Q: An exposed edge on this target sets a greasy strip of leucine, methionine and phenylalanine side chains among lysines and glutamates. A binder has to cover the grease without burying a charge or placing like charges together. The target is elongation factor 1-beta from unclassified Methanomassiliicoccales, and the binder is a 92-residue minibinder with three helices. What are the sequences?

Target: MGQVASVHTLMSEDPDFNYEKLGNDLQSLVPSGIKVIRTEVKPLAFGLKMLEVTCIMQDAAGLIEELEKVYSSIEGISNVEVKEVGLI

Starting binder: QLENTELYKELKEAVKEAEKGSRRAFRRFIRLRNLYLKLLRIFERKLKRMEKEAKSDEDRKKVEELRKKYKEEQKQYEKLFKEFLEKWRRAQ

A model of the two together, with the target as the first chain:
């Protein structure tokens, strides 16, 4: 019954990082039970970009932390920030 | 274009929050300034690489134009950081 939506921003130290490819691959990378419902490449600053990711998951202890660990483990991603987490 | 960037949008929001004078607002400011400095370093590395790889006057001109464009962007962020500090300190 209780579902959680999360919005995170993912950023790379590589100015030429392929955020579009990452967005397309994300569903295969996130933990089981988490659905990627939106990915959007956004302008960040100085012509650099970032990836905004929205996911839905059950309201279960530790699941959001597990997702954030996966985000931090993605090759080329150096910064993971939560924008929003909430019950829906 | 600057108005559509995520850093600019977040910094504008942070400046509005500065009037609260809260520790939370200050922590947000610190995070945004740290992000800004990181992004500036990434951009400077990109410019350095482009300068090193430039093989024509056209290439060098592109690098110069890019540096000039984003120097103006840098000035706008510095202005907002200054505005934050002025408002936050006034609220103390």
């Amino acid at each position: 019954m209780g579902q959680v939506a999360s919005v995170h921003t993912l950023m790379s130290e590589d100015p030429d990082f392929n955020y579009e490819k990452l967005g397309n691959d994300l569903q295969s990378l996130v933990p089981s039970g988490i659905k990627v419902i939106r990915t959007e490449v956004k302008p960040l600053a100085f012509g650099l970009k970032m990836l905004e990711v929205t996911c839905i998951m059950q309201d279960a202890a530790g699941l959001i932390e597990e997702l954030e660990k996966v985000y931090s483990s993605i090759e080329g991603i150096s910064n993971v920030e939560v924008k929003e987490v909430g019950l829906i | 274009q600057l108005e559509n960037t995520e850093l600019y949008k977040e910094l504008k929001e942070a400046v509005k929050e500065a009037e609260k004078g809260s520790r939370r607002a200050f922590r947000r400011f610190i995070r945004l300034r740290n992000l800004y400095l990181k992004l500036l370093r990434i951009f400077e590395r990109k410019l350095k690489r482009m300068e090193k790889e430039a093989k024509s006057d056209e290439d060098r001109k592109k690098v110069e134009e890019l540096r000039k464009k984003y120097k103006e962007e840098q000035k706008q962020y510095e202005k907002l950081f200054k505005e934050f500090l002025e408002k936050w300190r006034r609220a103390q």

A: On the target, Leu44, Phe46, Leu48 and Met50 form most of the greasy strip. Lys42 and Lys83 supply positive charge nearby, and Glu13, Glu52, Glu81 and Glu84 negative charge. The structures and the binding effects are both computed from modelled interfaces, not measured. The starting binder is the first parent.

Q: Does the p.Leu7Ile/p.Ile42Ala/p.Arg45Phe/p.Tyr70Thr variant hold on to the target more tightly?

A: Seemingly not; its grip is predicted to loosen greatly, so the parent stays. In helix 1, Ile7 keeps the backbone hydrogen bonds with target Leu44 but loses Ala45. In helix 2, Ile42 lies against Glu13, Pro15 and Leu48, while Ala42 only grazes Glu13 and Leu48. Arg45 gives up its salt bridge with Glu13, and Phe45 finds no lasting partner. In helix 3, Thr70 keeps Phe46 but not Gly47. Lost greasy surface and a lost charge pair probably both contribute.

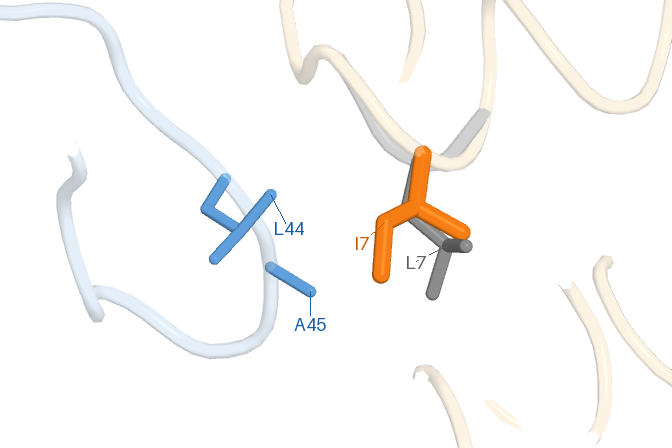
Close-up of p.Leu7Ile beside target Leu44 and Ala45, with the old side chain gray, the new one orange and the target's residues blue. Each close-up shows one of several predicted models, with close polar atoms joined by dashes; the description keeps to bonds found in a majority of the models.

Q: Does p.Leu39Lys/p.Phe43Glu/p.Tyr70Asn/p.Glu73Gly leave binding unchanged?

A: No, binding is predicted to go down, and by a lot; the parent stays. In the parent, Leu39 covers target Leu44, Phe46 and Leu48, and Phe43 and Tyr70 also rest on Phe46. Glu73 touches Phe46 and hydrogen-bonds to its backbone. The variant's modelled placement is too uncertain for its new contacts to be read. A plausible reason is that Lys39 and Glu43 bring charge to a greasy patch.

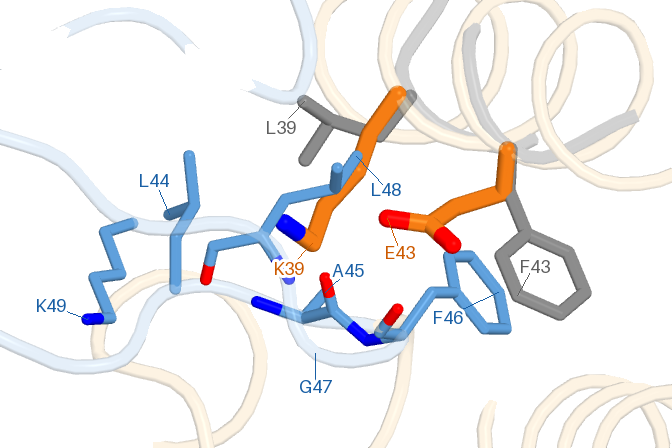
Close-up of p.Leu39Lys and p.Phe43Glu, with the variant laid onto the earlier design's pose, near target Leu44, Phe46 and Leu48.

Q: Does the p.Glu6Val/p.Leu39Gln/p.Tyr77Leu variant retain less affinity for the target than the parent?

A: No, it is predicted to hold more, a plain gain, and all three replacements carry forward. In helix 1, Val6 keeps Glu6's contacts with target Lys42, Leu44 and Met50 and its backbone hydrogen bond with Pro43, but no longer sets a negative charge near Glu52. Gln39 keeps Leu39's contacts and adds Ala45. Leu77, in helix 3, keeps Phe46 and drops Ala45. Relief of the repulsion at Glu52 may help, though the three changes are not separated.

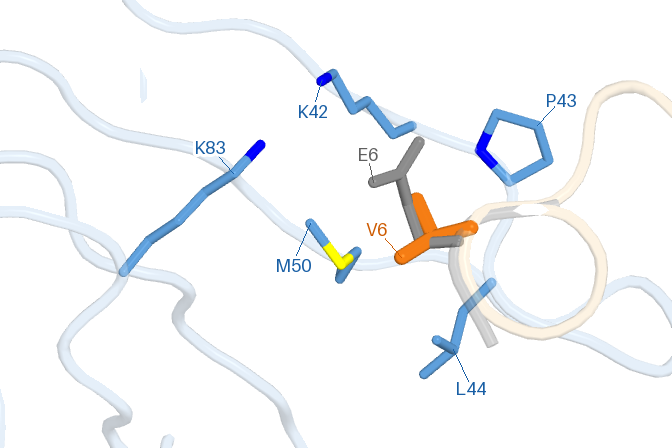
Close-up of p.Glu6Val near target Lys42, Pro43, Leu44 and Met50.

Q: How does p.Arg31Tyr/p.Lys38Glu/p.Gln39Ala/p.Phe43Gln, all in helix 2, look for binding?

A: Promising: binding is predicted to improve plainly, and all four replacements join the parent. Arg31 has a salt bridge with target Glu81; Tyr31 instead hydrogen-bonds to Thr9 and lies across Thr9, Glu81, Val82 and Lys83. Glu38 trades a salt bridge with Glu13 for contact with Met11 and Asn79, despite sitting near Glu13's like charge. Ala39 keeps Leu44 and Phe46 but loses Ala45 and Leu48, and Gln43 still covers Phe46. Tyr31's broad contact is a likely contributor, but no single change can be credited.

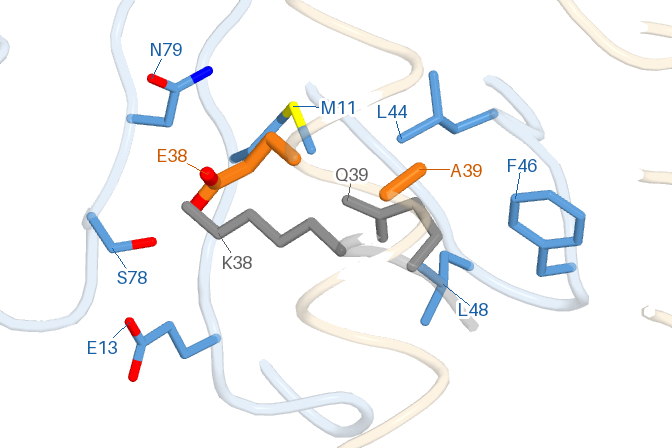
Close-up of p.Gln39Ala and p.Lys38Glu near target Met11, Glu13, Leu44, Phe46 and Asn79.

Q: Does the p.Tyr31Lys/p.Gln43Val/p.Arg45His variant hold on to the target more tightly?

A: Seemingly not; its grip is predicted to loosen greatly, and the parent stays. Lys31 loses every steady contact that Tyr31 makes, and His45 loses Arg45's salt bridge with target Glu13. Val43 still rests on Phe46. Lysine lacks tyrosine's aromatic face and would bring positive charge towards Lys83, which may explain part of the loss.

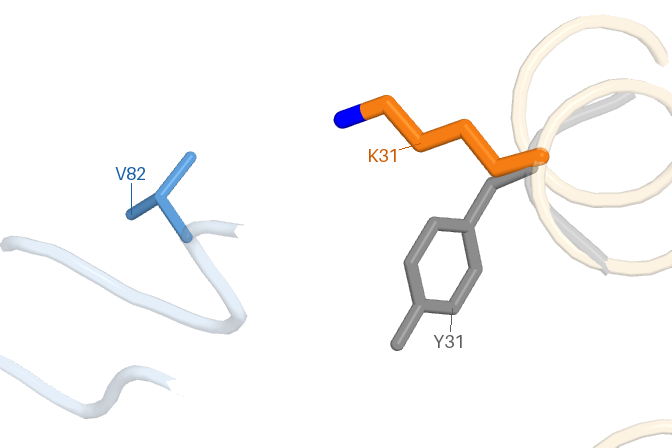
Close-up of p.Tyr31Lys near target Val82, with the old binder laid onto the new pose.

Q: Does p.Asn4Phe/p.Thr5Tyr/p.Ala39Ile/p.Ile42Trp leave binding unchanged?

A: No, binding is predicted to go down sharply; the parent stays. In the loop before helix 1, Asn4 only brushes target Pro43, and Thr5 rests on Leu44 and Ala45. In helix 2, Ala39 meets Leu44 and Phe46, and Ile42 meets Glu13 and Leu48. The model does not settle on a reliable placement for the variant, so its own contacts say little. All four new side chains are larger, and crowding is a reasonable suspicion.

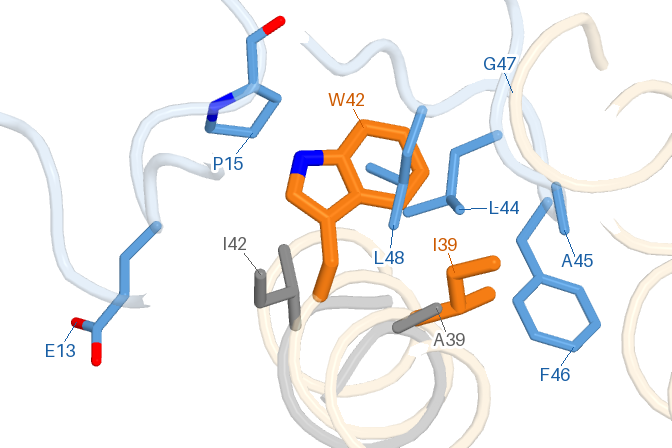
Close-up of p.Ile42Trp and p.Ala39Ile, with the variant laid onto the earlier design's pose, near target Glu13, Leu44, Phe46 and Leu48.

Q: Does the p.Arg28Leu/p.Tyr36Phe/p.Asp59Ser/p.Tyr70Phe variant retain less affinity for the target than the parent?

A: No, it is predicted to retain about the same, so the parent stays. In helix 2, Leu28 gives up Arg28's salt bridge with target Glu84 and most of its contact with Lys83, but also removes a like charge near Lys83. These effects may roughly cancel. Phe36 still covers Phe46. In helix 3, Phe70 keeps Phe46 but loses Tyr70's hydrogen bond to that residue's backbone, while residue 59 has no steady contact either way.

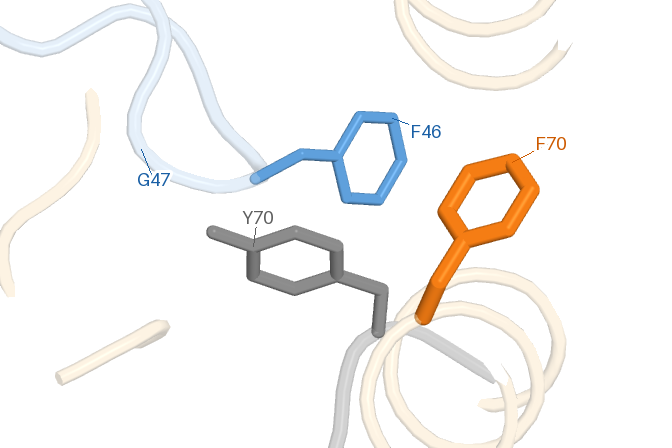
Close-up of p.Tyr70Phe near target Phe46 and Gly47.

Q: How does p.Val6Glu/p.Tyr31Arg/p.Asn34Arg/p.Tyr70Phe look for binding?

A: Poor; binding is predicted to deteriorate greatly, and the parent stays. Glu6 gains salt bridges with target Lys42 and Lys83 but returns a negative charge to Glu52's side. Arg31 keeps only Lys83 from Tyr31's set of contacts. Arg34 replaces Asn34's hydrogen bond and contact at Glu81 with a salt bridge. Phe70 again lacks the hydrogen bond to Phe46's backbone. Like charges at Glu6–Glu52 and Arg31–Lys83 may outweigh the new attractions.

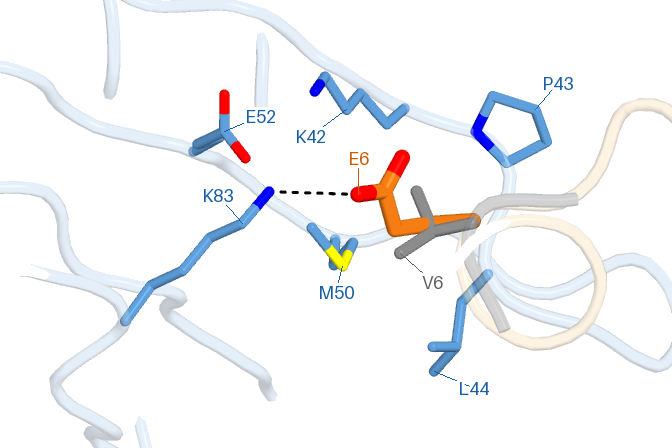
Close-up of p.Val6Glu near target Lys42, Pro43, Met50, Glu52 and Lys83.

Q: Does the p.Glu10Lys/p.Arg28Gln/p.Leu35Asn variant hold on to the target more tightly?

A: Seemingly not; its grip is predicted to loosen greatly, and the parent stays. In helix 1, Glu10 has a salt bridge with target Lys83; Lys10 faces that same lysine with a like charge. In helix 2, Gln28 loses the salt bridge with Glu84. Leu35 sits firmly against Thr9, Leu44 and Glu81, whereas Asn35 makes only glancing contacts. The reversed charge and the polar residue at a greasy contact both look unfavorable.

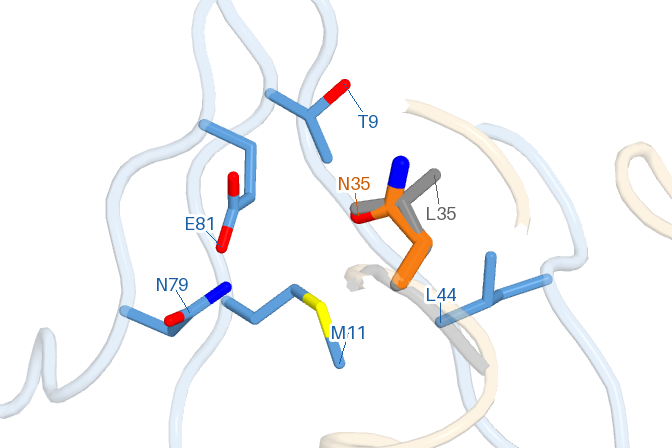
Close-up of p.Leu35Asn near target Thr9, Met11, Leu44, Asn79 and Glu81.

Q: Does p.Leu7Phe/p.Tyr31Glu/p.Arg41His/p.Arg45Val leave binding unchanged?

A: No, binding is predicted to go down sharply; the parent stays. Phe7 keeps Leu7's contacts with target Leu44 and Ala45, including the backbone hydrogen bonds. Glu31 loses Tyr31's contacts and sits near Glu81. His41 and Val45 each lose an arginine salt bridge with Glu13. Repulsion at Glu81 and the missing positive charges near Glu13 offer a likely explanation.

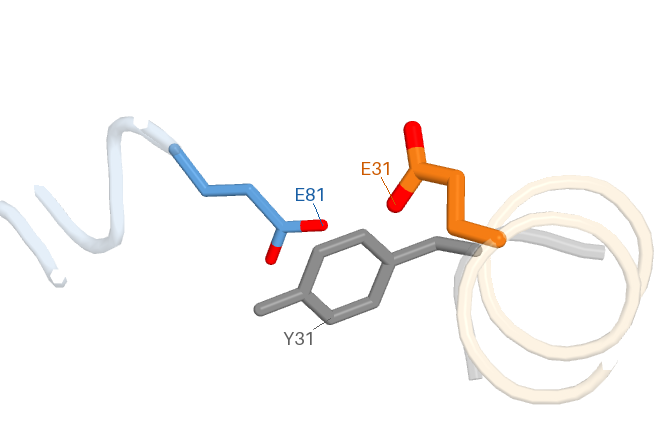
Close-up of p.Tyr31Glu near target Glu81, with the old binder laid onto the new pose.

Q: Does the p.Leu7Lys/p.Tyr31Phe/p.Glu73Lys variant retain less affinity for the target than the parent?

A: Yes, it is predicted to retain far less, and the parent stays. Lys7 loses Leu7's backbone hydrogen bonds with target Leu44 and its contacts with Leu44 and Ala45. Phe31 keeps Tyr31's packing but not its hydrogen bond to Thr9, and Lys73 only skims Phe46. The whole binder shifts, and Val6 loses Lys42, Pro43 and Met50. Charged Lys7 at a greasy contact may be to blame, but the shift blurs the comparison.

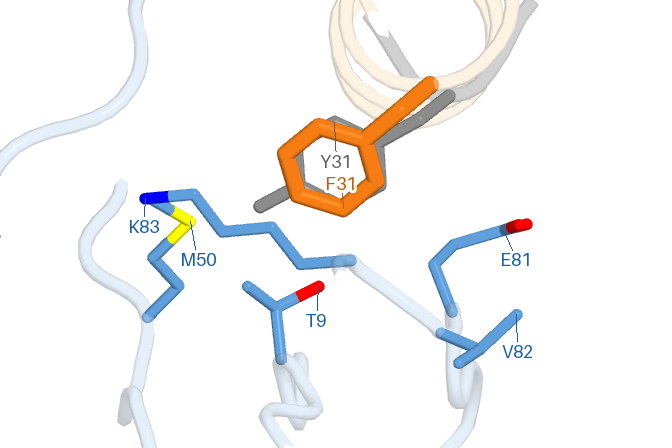
Close-up of p.Tyr31Phe near target Thr9, Glu81, Val82 and Lys83.

Q: How does p.Val6Ile/p.Leu7Met/p.Ile42Asn look for binding?

A: Unremarkable, with binding predicted to be about unchanged; the parent stays. Ile6 keeps Val6's contacts and also packs against target Pro43. Met7 keeps the backbone hydrogen bonds with Leu44 but loses Ala45. Asn42 swaps contact with Glu13 and Leu48 for a hydrogen bond to Ser12's backbone. These gains and losses may balance.

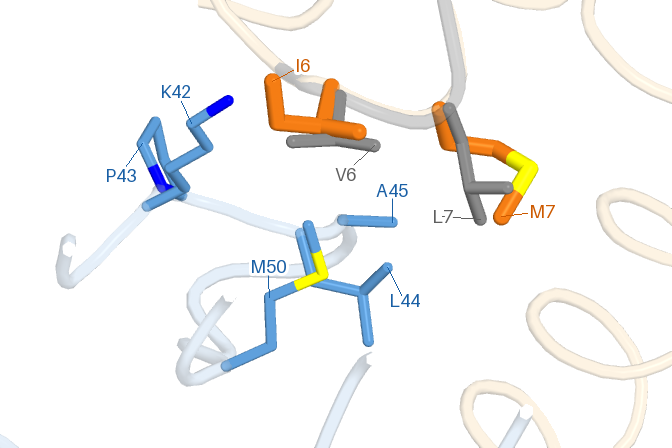
Close-up of p.Val6Ile and p.Leu7Met near target Lys42, Pro43, Leu44, Ala45 and Met50.

Q: Does the p.Tyr31Arg/p.Tyr36Phe/p.Gln43Ala variant hold on to the target more tightly?

A: Seemingly not; its grip is predicted to loosen greatly, and the parent stays. Phe36 and Ala43 both still meet target Phe46. Arg31 keeps Lys83 but loses Thr9, Glu81 and Val82, and the nearby Arg24–Glu84 salt bridge disappears too. Placing arginine against Lys83 is the likeliest weakness, since the other two positions keep their partner.

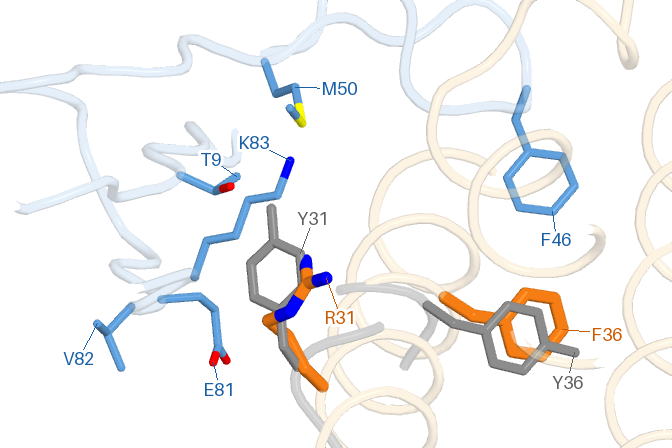
Close-up of p.Tyr31Arg and p.Tyr36Phe near target Thr9, Phe46, Glu81, Val82 and Lys83.

Q: Does p.Leu7Met/p.Glu10Ala/p.Gln43Met/p.Glu73Ala leave binding unchanged?

A: No, binding is predicted to go down plainly; the parent stays. Met7 keeps Leu7's contacts, Met43 adds target Leu48 to Phe46, and Ala73 still touches Phe46. Ala10 has no steady contact, losing Glu10's salt bridge with Lys83 along with its closeness to Glu52. The missing attraction to Lys83 is a plausible cause, though it is not isolated.

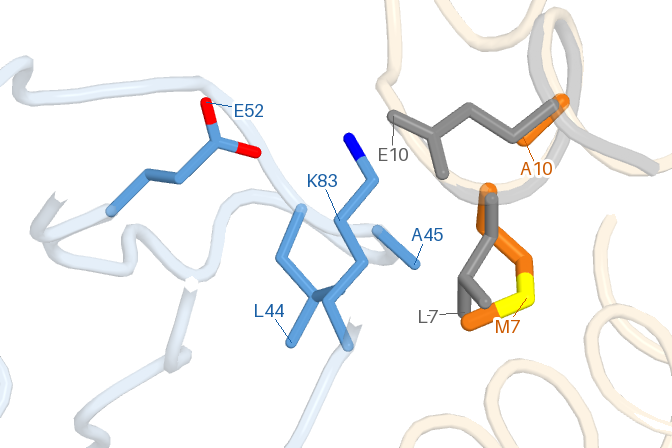
Close-up of p.Leu7Met and p.Glu10Ala near target Leu44, Ala45, Glu52 and Lys83.

Q: Does the p.Val6Ile/p.Tyr31Phe/p.Ile42Tyr/p.Tyr70Trp variant retain less affinity for the target than the parent?

A: Yes, it is predicted to retain plainly less, and the parent stays. Ile6 keeps Val6's contacts. Phe31 keeps the packing but loses the hydrogen bond to target Thr9. Tyr42 holds Leu48 but not Glu13, and Trp70 keeps Phe46 without the hydrogen bond to its backbone. The lost polar contacts may matter, but their shares cannot be separated.

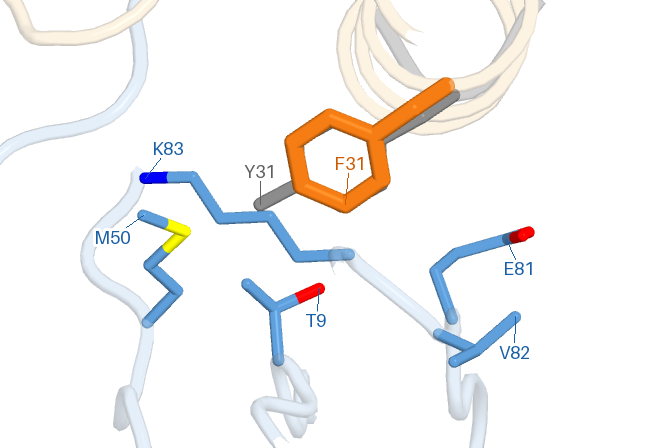
Close-up of p.Tyr31Phe near target Thr9, Met50, Glu81, Val82 and Lys83.

Q: How does p.Arg28Glu/p.Asn34Leu/p.Ile42Leu/p.Glu73Asp look for binding?

A: Unremarkable, with binding predicted to be about unchanged; the parent stays. Glu28 loses the salt bridge with target Glu84 and only grazes Lys83. Leu34 still lies against Glu81 but drops Asn34's hydrogen bond. Leu42 keeps Glu13 and Leu48 and adds Ser12, while Asp73 stays on Phe46. Lys46 also gains a hydrogen bond to Phe46's backbone, so new contacts may offset the lost ones.

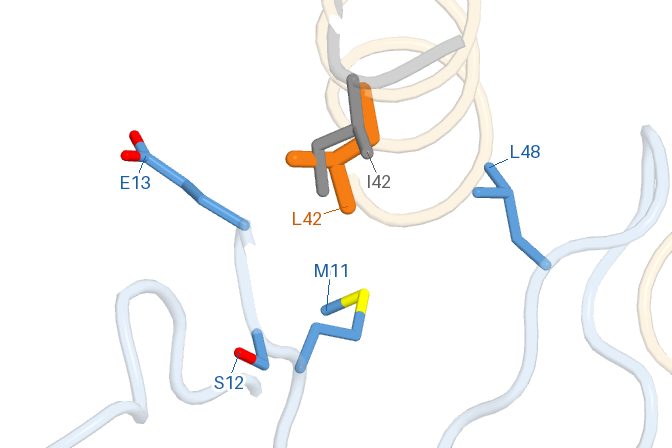
Close-up of p.Ile42Leu near target Met11, Ser12, Glu13 and Leu48.

Q: Does the p.Val6Leu/p.Leu35Gln/p.Ala39Ile/p.Leu77Phe variant hold on to the target more tightly?

A: Seemingly not; its grip is predicted to loosen greatly, and the parent stays. Leu6 gains target Leu44 and loses Lys42, keeping Met50 and the backbone hydrogen bond with Pro43. Ile39 keeps Leu44 and Phe46, and Phe77 meets Phe46 more fully. Gln35, however, loses Leu35's firm contacts and only brushes Met11 and Asn79. Polar glutamine in a greasy spot is the likeliest problem.

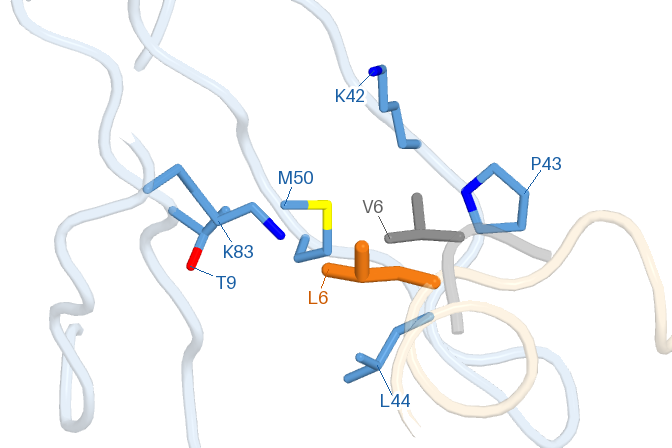
Close-up of p.Val6Leu near target Lys42, Pro43, Leu44 and Met50.

Q: Does p.Val6Ile/p.Glu10Asp/p.Tyr31Ser/p.Lys46Arg leave binding unchanged?

A: No, binding is predicted to go down plainly; the parent stays. Ile6 keeps Val6's contacts, Asp10 keeps the salt bridge with target Lys83, and Arg46 sits more firmly on Pro15. Ser31 retains only a hydrogen bond, now to Val82's backbone. Serine is too small to replace tyrosine's broad contact, which probably accounts for much of the loss.

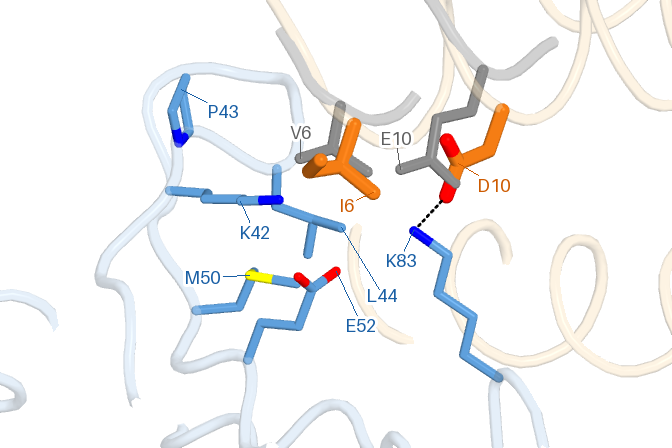
Close-up of p.Val6Ile and p.Glu10Asp near target Lys42, Pro43, Met50, Glu52 and Lys83.

Q: Which design is the overall best?

A: It is the parent carrying p.Glu6Val/p.Arg31Tyr/p.Lys38Glu/p.Leu39Ala/p.Phe43Gln/p.Tyr77Leu, predicted to bind far better than the starting design.

Final binder: QLENTVLYKELKEAVKEAEKGSRRAFRRFIYLRNLYLEALRIQERKLKRMEKEAKSDEDRKKVEELRKKYKEEQKQLEKLFKEFLEKWRRAQ

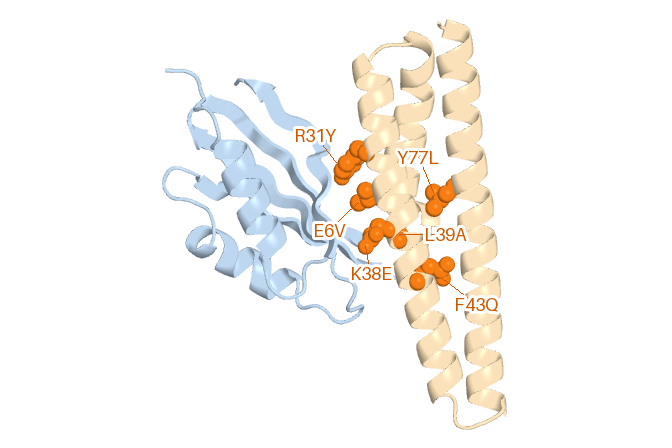
The whole final complex, with the target pale blue, the binder pale orange and the side chains that differ from the start shown as orange spheres.

Q: What does this target want from a binder?

A: The predictions favor tyrosine at 31, where it reaches target Thr9, Glu81, Val82 and Lys83. Every variant that replaces it is predicted to be weaker, including both with phenylalanine, though always alongside other changes. Position 35 favors a greasy leucine: asparagine and glutamine both appear in much weaker variants.

At position 6, a greasy, uncharged side chain such as valine suits the space near Glu52, and isoleucine appears tolerable. Leucine or methionine fits at 7, while lysine is a poor prospect. An acid at 10 can pair with Lys83, and arginines at 41 and 45 can pair with Glu13; variants without these charges are predicted to be weaker, but none tests one alone.

Around Phe46, the predictions favor aromatic residues at 36 and 70 and a small alanine at 39. Position 43 has less clear demands. Positions 28 and 42 allow some variety, since quite different residues there appear in variants predicted to bind about equally well. The main things to avoid are charge against the greasy strip, positive charge beside Lys83, negative charge beside Glu81 and, more tentatively, several bulky replacements at once.